The binder covers a mostly helical patch on a DUF1330 domain-containing protein from Gammaproteobacteria. One helix runs into a proline-tyrosine-glycine loop, and further helices and a second loop add small hydrophobic, polar and acidic side chains.

Target sequence: MSLMIALIRVNSLVDFESYRAKVPATLEPYGGEIKFRAKNITTLVDENELGGFSQIALLRFPSQDDMNDWYASDAYQNLTKLRTSAGSFTMLGFNSC

Starting binder, an antibody Fv with heavy and light chains: VH: QVQLVQSGAEVKKPGASVKVSCKAFGYTFTNHIIHWVRQAPGQGLEWVGWIIPFNGVTNYAQKFQGRVTMTRDTSISTAYMELSRLRSDDTAVYYCARRGEENFKFYIWGQGTMVTVSS VL: DIQMTQSPSSVSASVGDRVTIACRASESISSRLNWYQQRPGKAPQLLIYAASELGSGVPSRFSGSGSGTDFTLTINSLQPEDFATYYCQQSKGGRYTFGGGTKLEIK

This is the structural model for those sequences.
């Protein structure tokens, strides 16, 4: 099982809503699942200087290969122009311990 | 209710093309992949491919590459599958399907479209 | 595309029997395997997803197991309504392949 966390600074709310409505269809062929979304209400400490992101999304994949295949896919990559107009994204992959 | 309604049965000659439609009801068409699966009489299931409606990105089974084209018209919430250079072994029921809202727990299938290829 | 070998191609069994159906992938598919039931004249219905997870409304007499290349569907205490054809289906890499099917006939 692999997790992907997106840390998001939203620049255009309209583009962001359009982007996130389209992501689920790109996940399906690769077994990806959105576990939750949340908004940042405070910063308790930021020693890594990640900055002022406003939202997160947590995705789960059956394996690291599935996550990598999804990210590299035409299905997802066709959204990257919309993603860039929606905001600034840091997308981090993790394996379960 | 979420529903997929397909076009009616087709009879075609070898060498022709067929275009099957799949109209979606009860959900936002652009948010879900449409799969196409076929089944020849008395035979097993074969995945033909899928299309992502919002951008038209497709993925086809190797067996159908070069003969199948999947398209959609988002203004009428309809997906299409066109199969060219038909031959008798393309005779099958063609289904469209999408995944249900609960991750991987069920699929919603169209009623199927019989395509018969005969001389 | 990944090939799926399903066995047996058919089986006859009595009500109350335990039936096991096997499916083997030509390469590792992790747990990206579904099982479908198809009754005559009907569209396929999902039974098992992610190798071992029950689909919505599926009776607990159905179970799936395996990972990698070797997978099994087990039906405990066979019922008359279980007369159908069963298919495995892999979905690794966003590409899909069905097994050849297993026709279950009730004696």
């Amino acid at each position: 099982m692999s997790l992907m966390i997106a840390l998001i600074r939203v620049n255009s709310l309209v583009d962001f809503e359009s982007y996130r409505a389209k992501v689920p269809a790109t996940l399906e062929p690769y077994g990806g699942e959105i576990k939750f979304r949340a908004k940042n209400i405070t910063t308790l400490v930021d020693e890594n200087e990640l900055g002022g992101f406003s939202q997160i999304a947590l995705l789960r994949f059956p394996s690291q290969d599935d996550m990598n295949d999804w990210y590299a896919s035409d299905a997802y990559q066709n959204l990257t122009k919309l993603r860039t107009s929606a905001g600034s994204f840091t997308m981090l992959g993790f394996n379960s311990c | 209710q979420v529903q997929l309604v397909q076009s009616g049965a087709e009879v075609k000659k070898p060498g022709a093309s067929v275009k099957v439609s799949c109209k979606a009801f009860g959900y936002t068409f652009t948010n879900h992949i449409i799969h196409w699966v076929r089944q020849a009489p008395g035979q097993g299931l074969e995945w033909v491919g899928w299309i992502i409606p919002f951008n038209g990105v497709t993925n086809y089974a190797q067996k159908f590459q070069g003969r199948v084209t999947m398209t959609r018209d988002t203004s009428i919430s309809t997906a299409y599958m066109e199969l060219s250079r038909l031959r008798s072994d393309d005779t099958a029921v063609y289904y469209c399907a999408r995944r249900g809202e609960e991750n991987f727990k069920f699929y919603i299938w169209g009623q199927g479209t019989m395509v018969t290829v005969s001389s | 595309d990944i090939q799926m070998t399903q066995s047996p191609s058919s089986v006859s069994a009595s009500v109350g029997d335990r039936v096991t159906i096997a499916c083997r992938a030509s390469e590792s598919i992790s747990s990206r395997l579904n099982w479908y039931q198809q009754r005559p004249g009907k569209a396929p219905q999902l039974l098992i997803y992610a190798a071992s997870e029950l689909g919505s409304g599926v009776p607990s007499r159905f179970s799936g197991s395996g990972s990698g290349t070797d997978f099994t569907l087990t039906i405990n205490s066979l019922q008359p309504e279980d007369f159908a054809t069963y298919y495995c289906q892999q979905s690794k890499g966003g590409r899909y392949t069905f097994g050849g099917g297993t026709k279950l006939e009730i004696k």

Residues are numbered sequentially along each chain, not by an antibody numbering scheme. None of these binders was made or tested; all structures and binding effects were computed. Each round altered the incumbent, the best design up to that point.

## Round 1: heavy 107 and light 93

Heavy Tyr107Lys/light Gly93Phe replaced two peripheral residues. The tyrosine grazed target Glu28, and the glycine lay just within reach of target Tyr30, Asp66 and Asp69. The pair was predicted to underperform the incumbent by a wide margin. No reliable pose emerged, and the starting design stayed. The phenyl ring may have lacked room, or the tyrosine may have supported CDR-H3, but the two effects could not be separated.

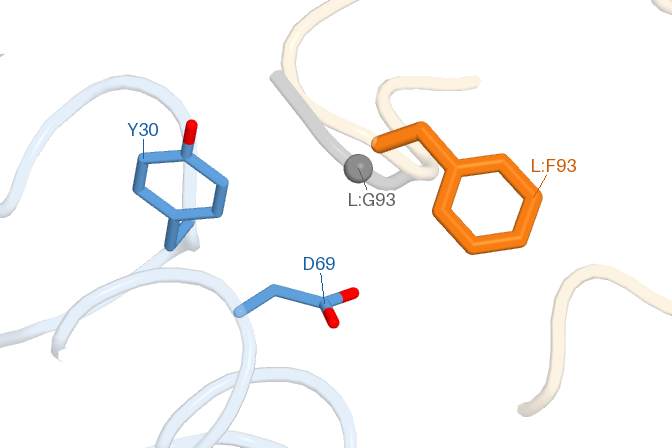
Light Gly93Phe near target Tyr30 and Asp69, with the old residue in gray, the new in orange and the target's in blue. Each close-up shows one of several predicted models, with close polar atoms joined by dashes; some don't hold up in repeat predictions, and the text doesn't count them.

## Round 2: heavy 50

Heavy Trp50Val replaced a CDR-H2 indole that rested against target Pro29. With this replacement, predicted binding went down sharply. The variant could not be placed with confidence and was dropped. Aromatic faces pack well against proline rings, and valine was probably too short to supply that surface.

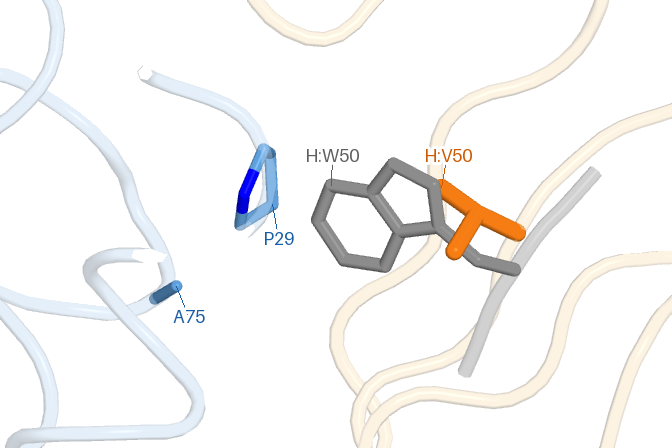
Heavy Trp50Val beside target Pro29 and Ala75.

## Round 3: heavy 50 and light 96

Heavy Trp50Ser/light Tyr96Ile changed the same tryptophan over target Pro29, along with a CDR-L3 tyrosine that brushed target Glu28 and Pro29. For modelled binding, the pair was strongly detrimental. It gave no dependable complex and was set aside. Losing the indole may have been enough, as in round 2, so the light-chain replacement's own effect remained unknown.

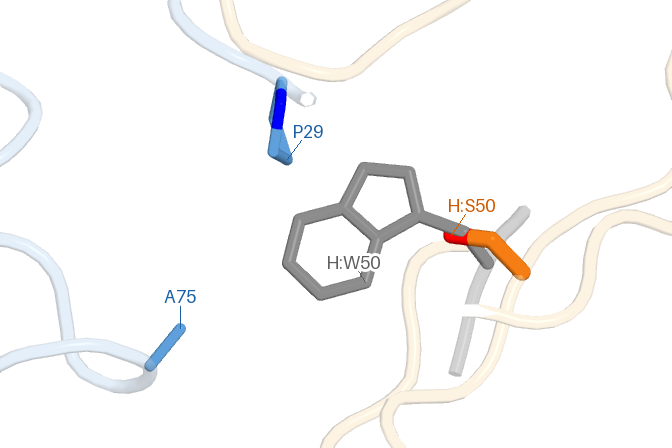
Heavy Trp50Ser with target Pro29 and Ala75.

## Round 4: heavy 54

The heavy Phe54Leu variant was built from the incumbent, whose CDR-H2 phenylalanine lay against target Lys22, Thr26 and Leu79. It was predicted to be much the weaker binder. It had no convincing pose and was not kept. Leucine is also hydrophobic, which suggested that this site between helices needed the ring's reach or flat face as well.

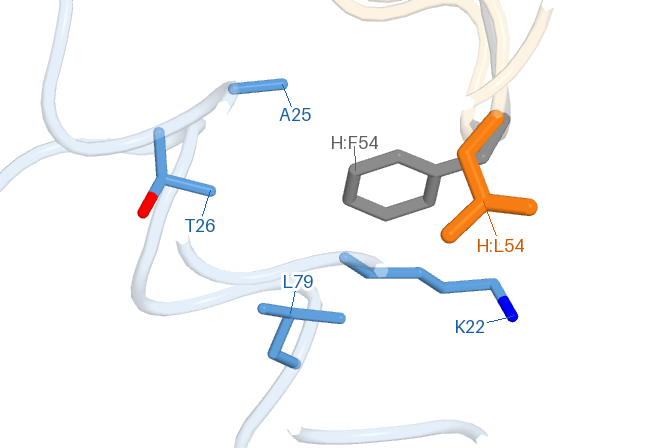
Heavy Phe54Leu laid onto the earlier design's pose, among target Lys22, Ala25, Thr26 and Leu79.

## Round 5: heavy 54 and 57

Heavy Phe54Thr/Val57Thr altered that phenylalanine and a CDR-H2 valine touching target Asp74 and Asn78. The prediction marked the pair as strongly affinity-reducing. No trustworthy arrangement was found, and the incumbent stood. A small polar threonine probably could not cover target Lys22, Thr26 and Leu79 as the ring had, though position 57 may also have contributed.

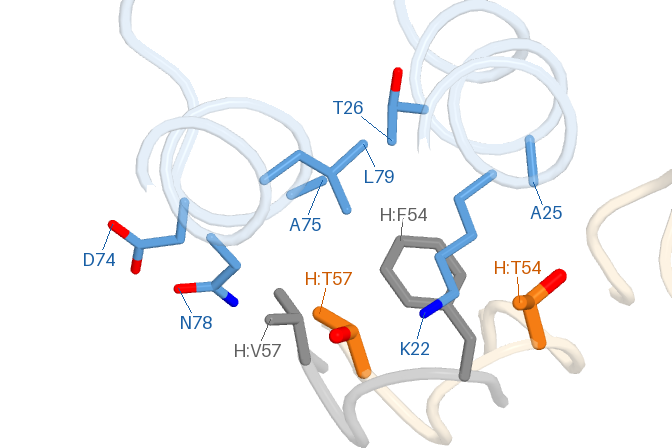
Heavy Phe54Thr/Val57Thr near target Lys22, Thr26, Asp74, Asn78 and Leu79.

## Round 6: heavy 33 and 54

Heavy Ile33Tyr/Phe54Gln enlarged a CDR-H1 residue seated on target Ala25, Glu28 and Pro29, and exchanged the ring beside target Lys22, Thr26 and Leu79 for an amide. In the model, this appeared to leave the binder far worse at binding. Its placement was uncertain, and neither replacement was kept. Crowding at 33 and lost packing at 54 were both plausible causes.

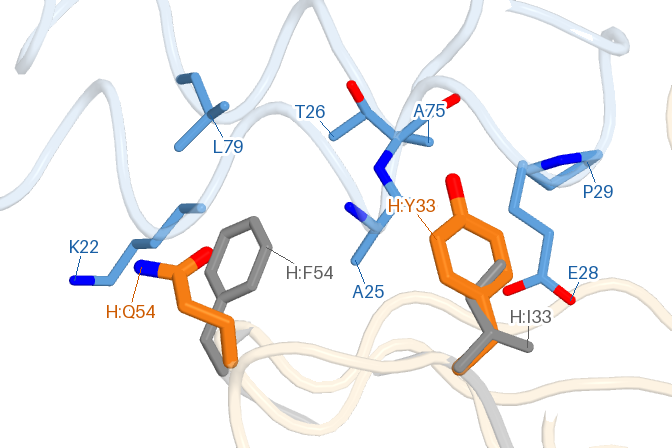
Heavy Ile33Tyr/Phe54Gln laid onto the earlier design's pose, with target Lys22, Ala25, Glu28, Pro29 and Leu79.

## Round 7: heavy 33

Heavy Ile33Val removed one carbon from the side chain touching target Ala25, Glu28 and Pro29. It was predicted to outperform the incumbent and was carried forward. Valine kept the same partners, while light Arg32 gained packing against target Asp66. The smaller residue may have let the Fv settle more closely onto the target.

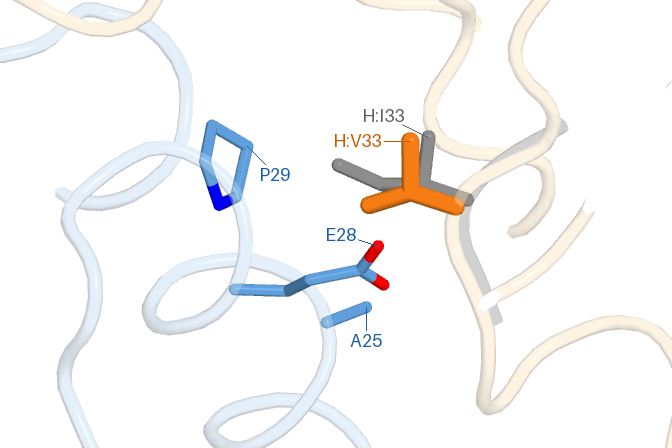
Heavy Ile33Val against target Ala25, Glu28 and Pro29.

## Round 8: heavy 33

Heavy Val33Asn put an amide where valine met target Ala25, Glu28 and Pro29. With this replacement, predicted binding stayed about level, and valine was retained. Asparagine packed against target Ala25 and formed hydrogen bonds to its backbone and to target Glu28. Those bonds perhaps only repaid the cost of taking a polar group out of water.

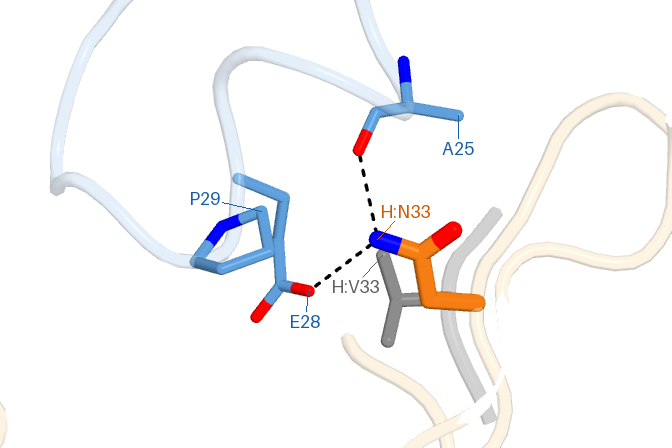
Heavy Val33Asn beside target Ala25, Glu28 and Pro29.

## Round 9: heavy 99

Heavy Arg99Leu replaced a CDR-H3 arginine that leaned on target Glu28. As far as predicted binding went, the replacement was beneficial, and it joined heavy Val33 in the incumbent. Leucine packed against the same glutamate. The arginine had shown no salt bridge despite the opposite charges, so leucine probably supplied the packing without confining a long, charged side chain.

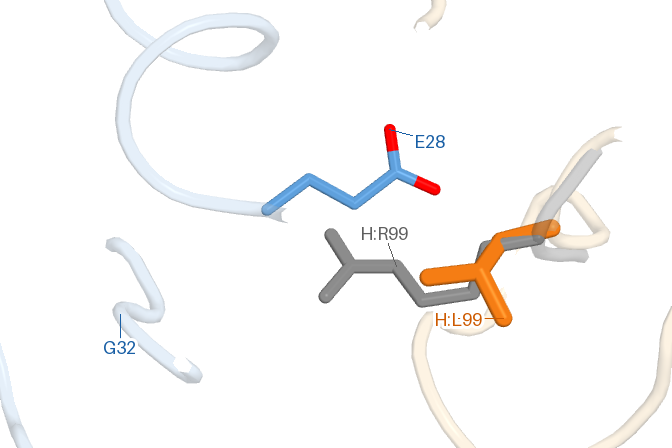
Heavy Arg99Leu near target Glu28 and Gly32.

## Round 10: heavy 33

The heavy Val33Tyr variant was built from an incumbent whose valine contacted target Ala25, Glu28 and Pro29 and made a backbone hydrogen bond to that glutamate. It was computed to be a far weaker binder. It yielded no reliable pose and was discarded. Since isoleucine, valine and asparagine had all fitted, tyrosine's bulk was the likely problem.

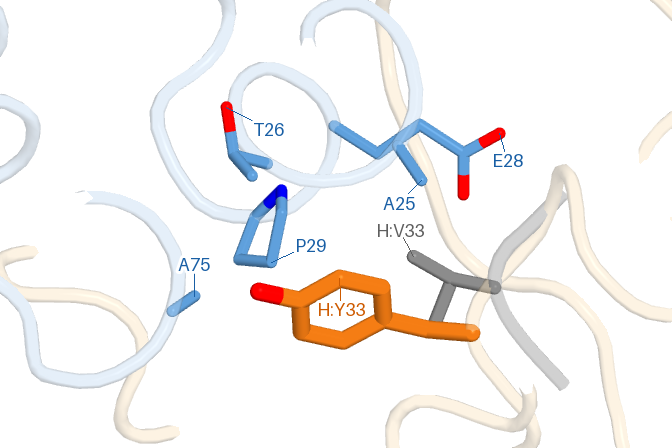
Heavy Val33Tyr among target Ala25, Thr26, Glu28, Pro29 and Ala75.

## Round 11: light 94

Light Gly94Phe added a ring to a CDR-L3 glycine that only skimmed target Pro29 and Tyr30. The model classed it as severely affinity-reducing. No well-defined complex resulted, so glycine stayed. In the starting design, this glycine had come close enough to hydrogen-bond with target Pro29, backbone to backbone. There may have been little room for a ring, or the loop may have needed glycine's flexibility.

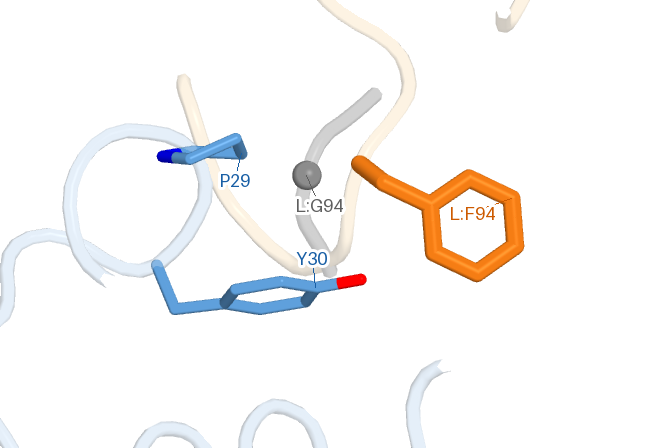
Light Gly94Phe next to target Pro29 and Tyr30.

## Round 12: light 32

Light Arg32Tyr replaced a CDR-L1 arginine that hydrogen-bonded to the backbone of target Pro29 and Tyr30, lay against target Tyr30, Pro62 and Asp66, and formed a salt bridge with that aspartate. The variant roughly matched the incumbent in predicted binding, and arginine stayed. The binder took a different pose, with the tyrosine against target Pro29. That rearrangement may have offset the lost contacts, so the tie did not show that the residues were interchangeable.

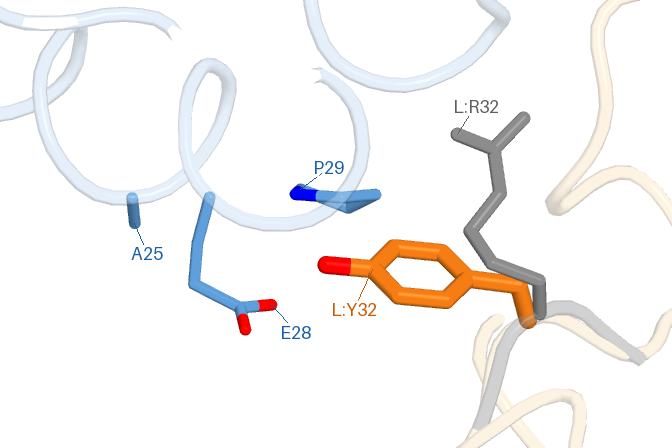
Light Arg32Tyr, with the old binder laid onto the new pose, near target Ala25, Glu28 and Pro29.

## Round 13: heavy 55 and light 30

Heavy Asn55Asp/light Ser30Asn changed a CDR-H2 asparagine in faint contact with target Ala75 and Asn78, and a CDR-L1 serine that just reached target Ser63. With both replacements, predicted binding went up, and both entered the incumbent. Light Asn30 hydrogen-bonded to target Ser63, heavy Asp55 merely grazed target Asn78, and light Arg32 lost its bond to the target Tyr30 backbone. Asparagine's longer reach at light 30 offered one explanation, but neither replacement was tried alone.

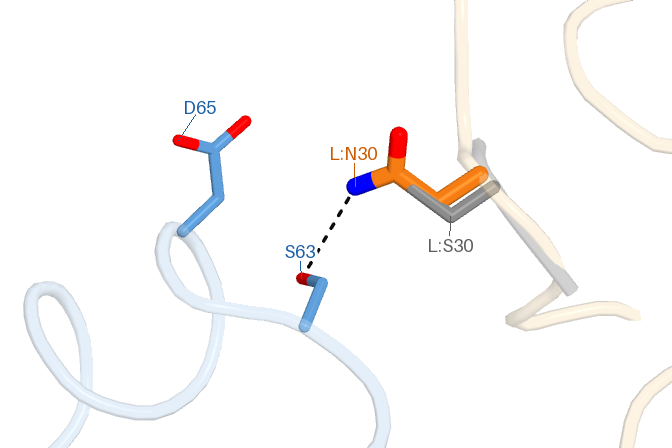
Light Ser30Asn beside target Ser63 and Asp65.

## Round 14: light 32

Light Arg32Tyr was applied to the new incumbent. Here the arginine bonded to the target Pro29 backbone, packed against target Tyr30, Pro62 and Asp66, and kept its salt bridge. For computed binding, the replacement was highly detrimental. No credible pose appeared, and arginine again stayed. The alternative arrangement of round 12 may no longer have been available, though the contacts did not reveal why.

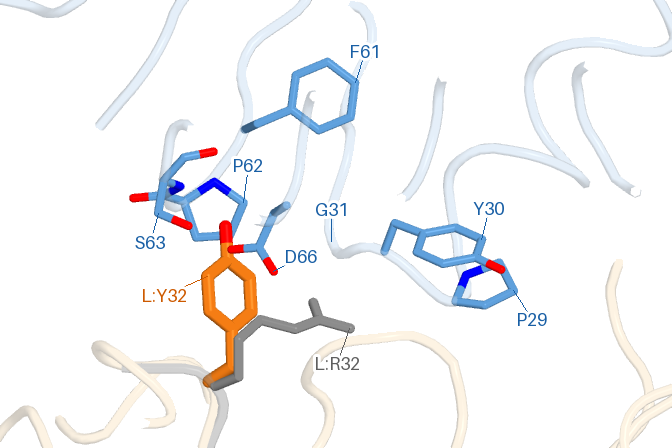
Light Arg32Tyr laid onto the earlier design's pose, with target Pro29, Tyr30, Pro62 and Asp66.

## Round 15: heavy 35 and 54

Heavy His35Arg/Phe54Met replaced a CDR-H1 histidine, by then without steady target contact, and the phenylalanine resting on target Lys22, Ala25 and Leu79. In the model, the pair appeared to leave the binder worse at binding, and the incumbent held. Heavy Arg35 formed a salt bridge with target Glu28, and heavy Met54 touched target Ala21 and Lys22, while heavy Ile52 lost its packing against target Ala75. The lost hydrophobic packing may have outweighed the new charge pair, although either replacement could have been responsible.

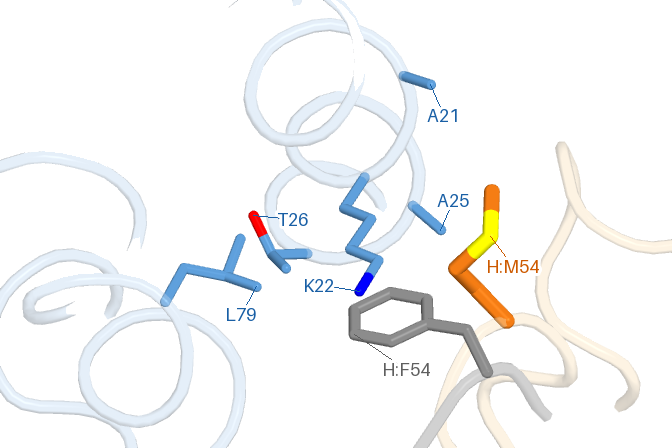
Heavy Phe54Met among target Ala21, Lys22, Ala25, Thr26 and Leu79.

## The resulting design

The best design came from round 13 and carried heavy Ile33Val/Asn55Asp/Arg99Leu with light Ser30Asn. It was predicted to bind far better than the start, with a confidently modelled interface.

Final sequence: VH: QVQLVQSGAEVKKPGASVKVSCKAFGYTFTNHVIHWVRQAPGQGLEWVGWIIPFDGVTNYAQKFQGRVTMTRDTSISTAYMELSRLRSDDTAVYYCARLGEENFKFYIWGQGTMVTVSS VL: DIQMTQSPSSVSASVGDRVTIACRASESINSRLNWYQQRPGKAPQLLIYAASELGSGVPSRFSGSGSGTDFTLTINSLQPEDFATYYCQQSKGGRYTFGGGTKLEIK

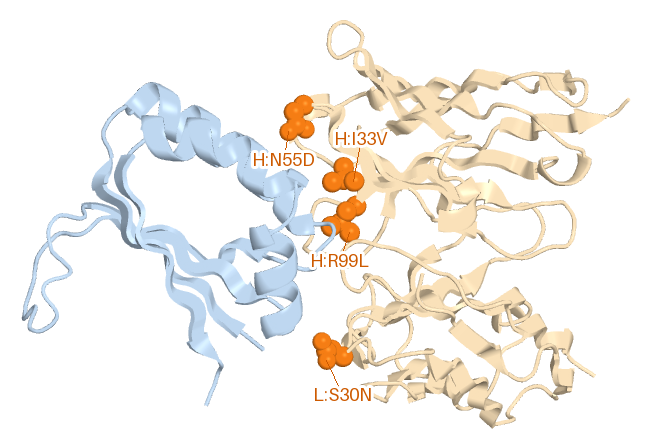
The whole final complex, with the target in pale blue, the binder in pale orange and side chains that differ from the start as orange spheres.

## What the predictions favored

On the heavy chain, the predictions favored aromatic rings at 50, over target Pro29, and at 54, against target Lys22, Ala25 and Leu79. They preferred a compact valine or asparagine at 33, and leucine over arginine at 99, even beside target Glu28. Heavy Ile52 and Phe104 added packing but were never varied.

The light chain's contacts were more polar. Arginine at 32 linked the target Pro29 backbone with target Asp66, and asparagine at 30 reached target Ser63, although it was assessed only together with heavy Asp55. In the final model, light Lys92 also paired with target Asp65, and light Tyr96 bonded to the target Pro29 backbone.

The predictions argued against bulky rings at heavy 33 or light 94, against trading the heavy 50 and 54 aromatics for smaller side chains, and against tyrosine at light 32 in the final design. An added hydrogen bond or salt bridge did not guarantee better predicted binding.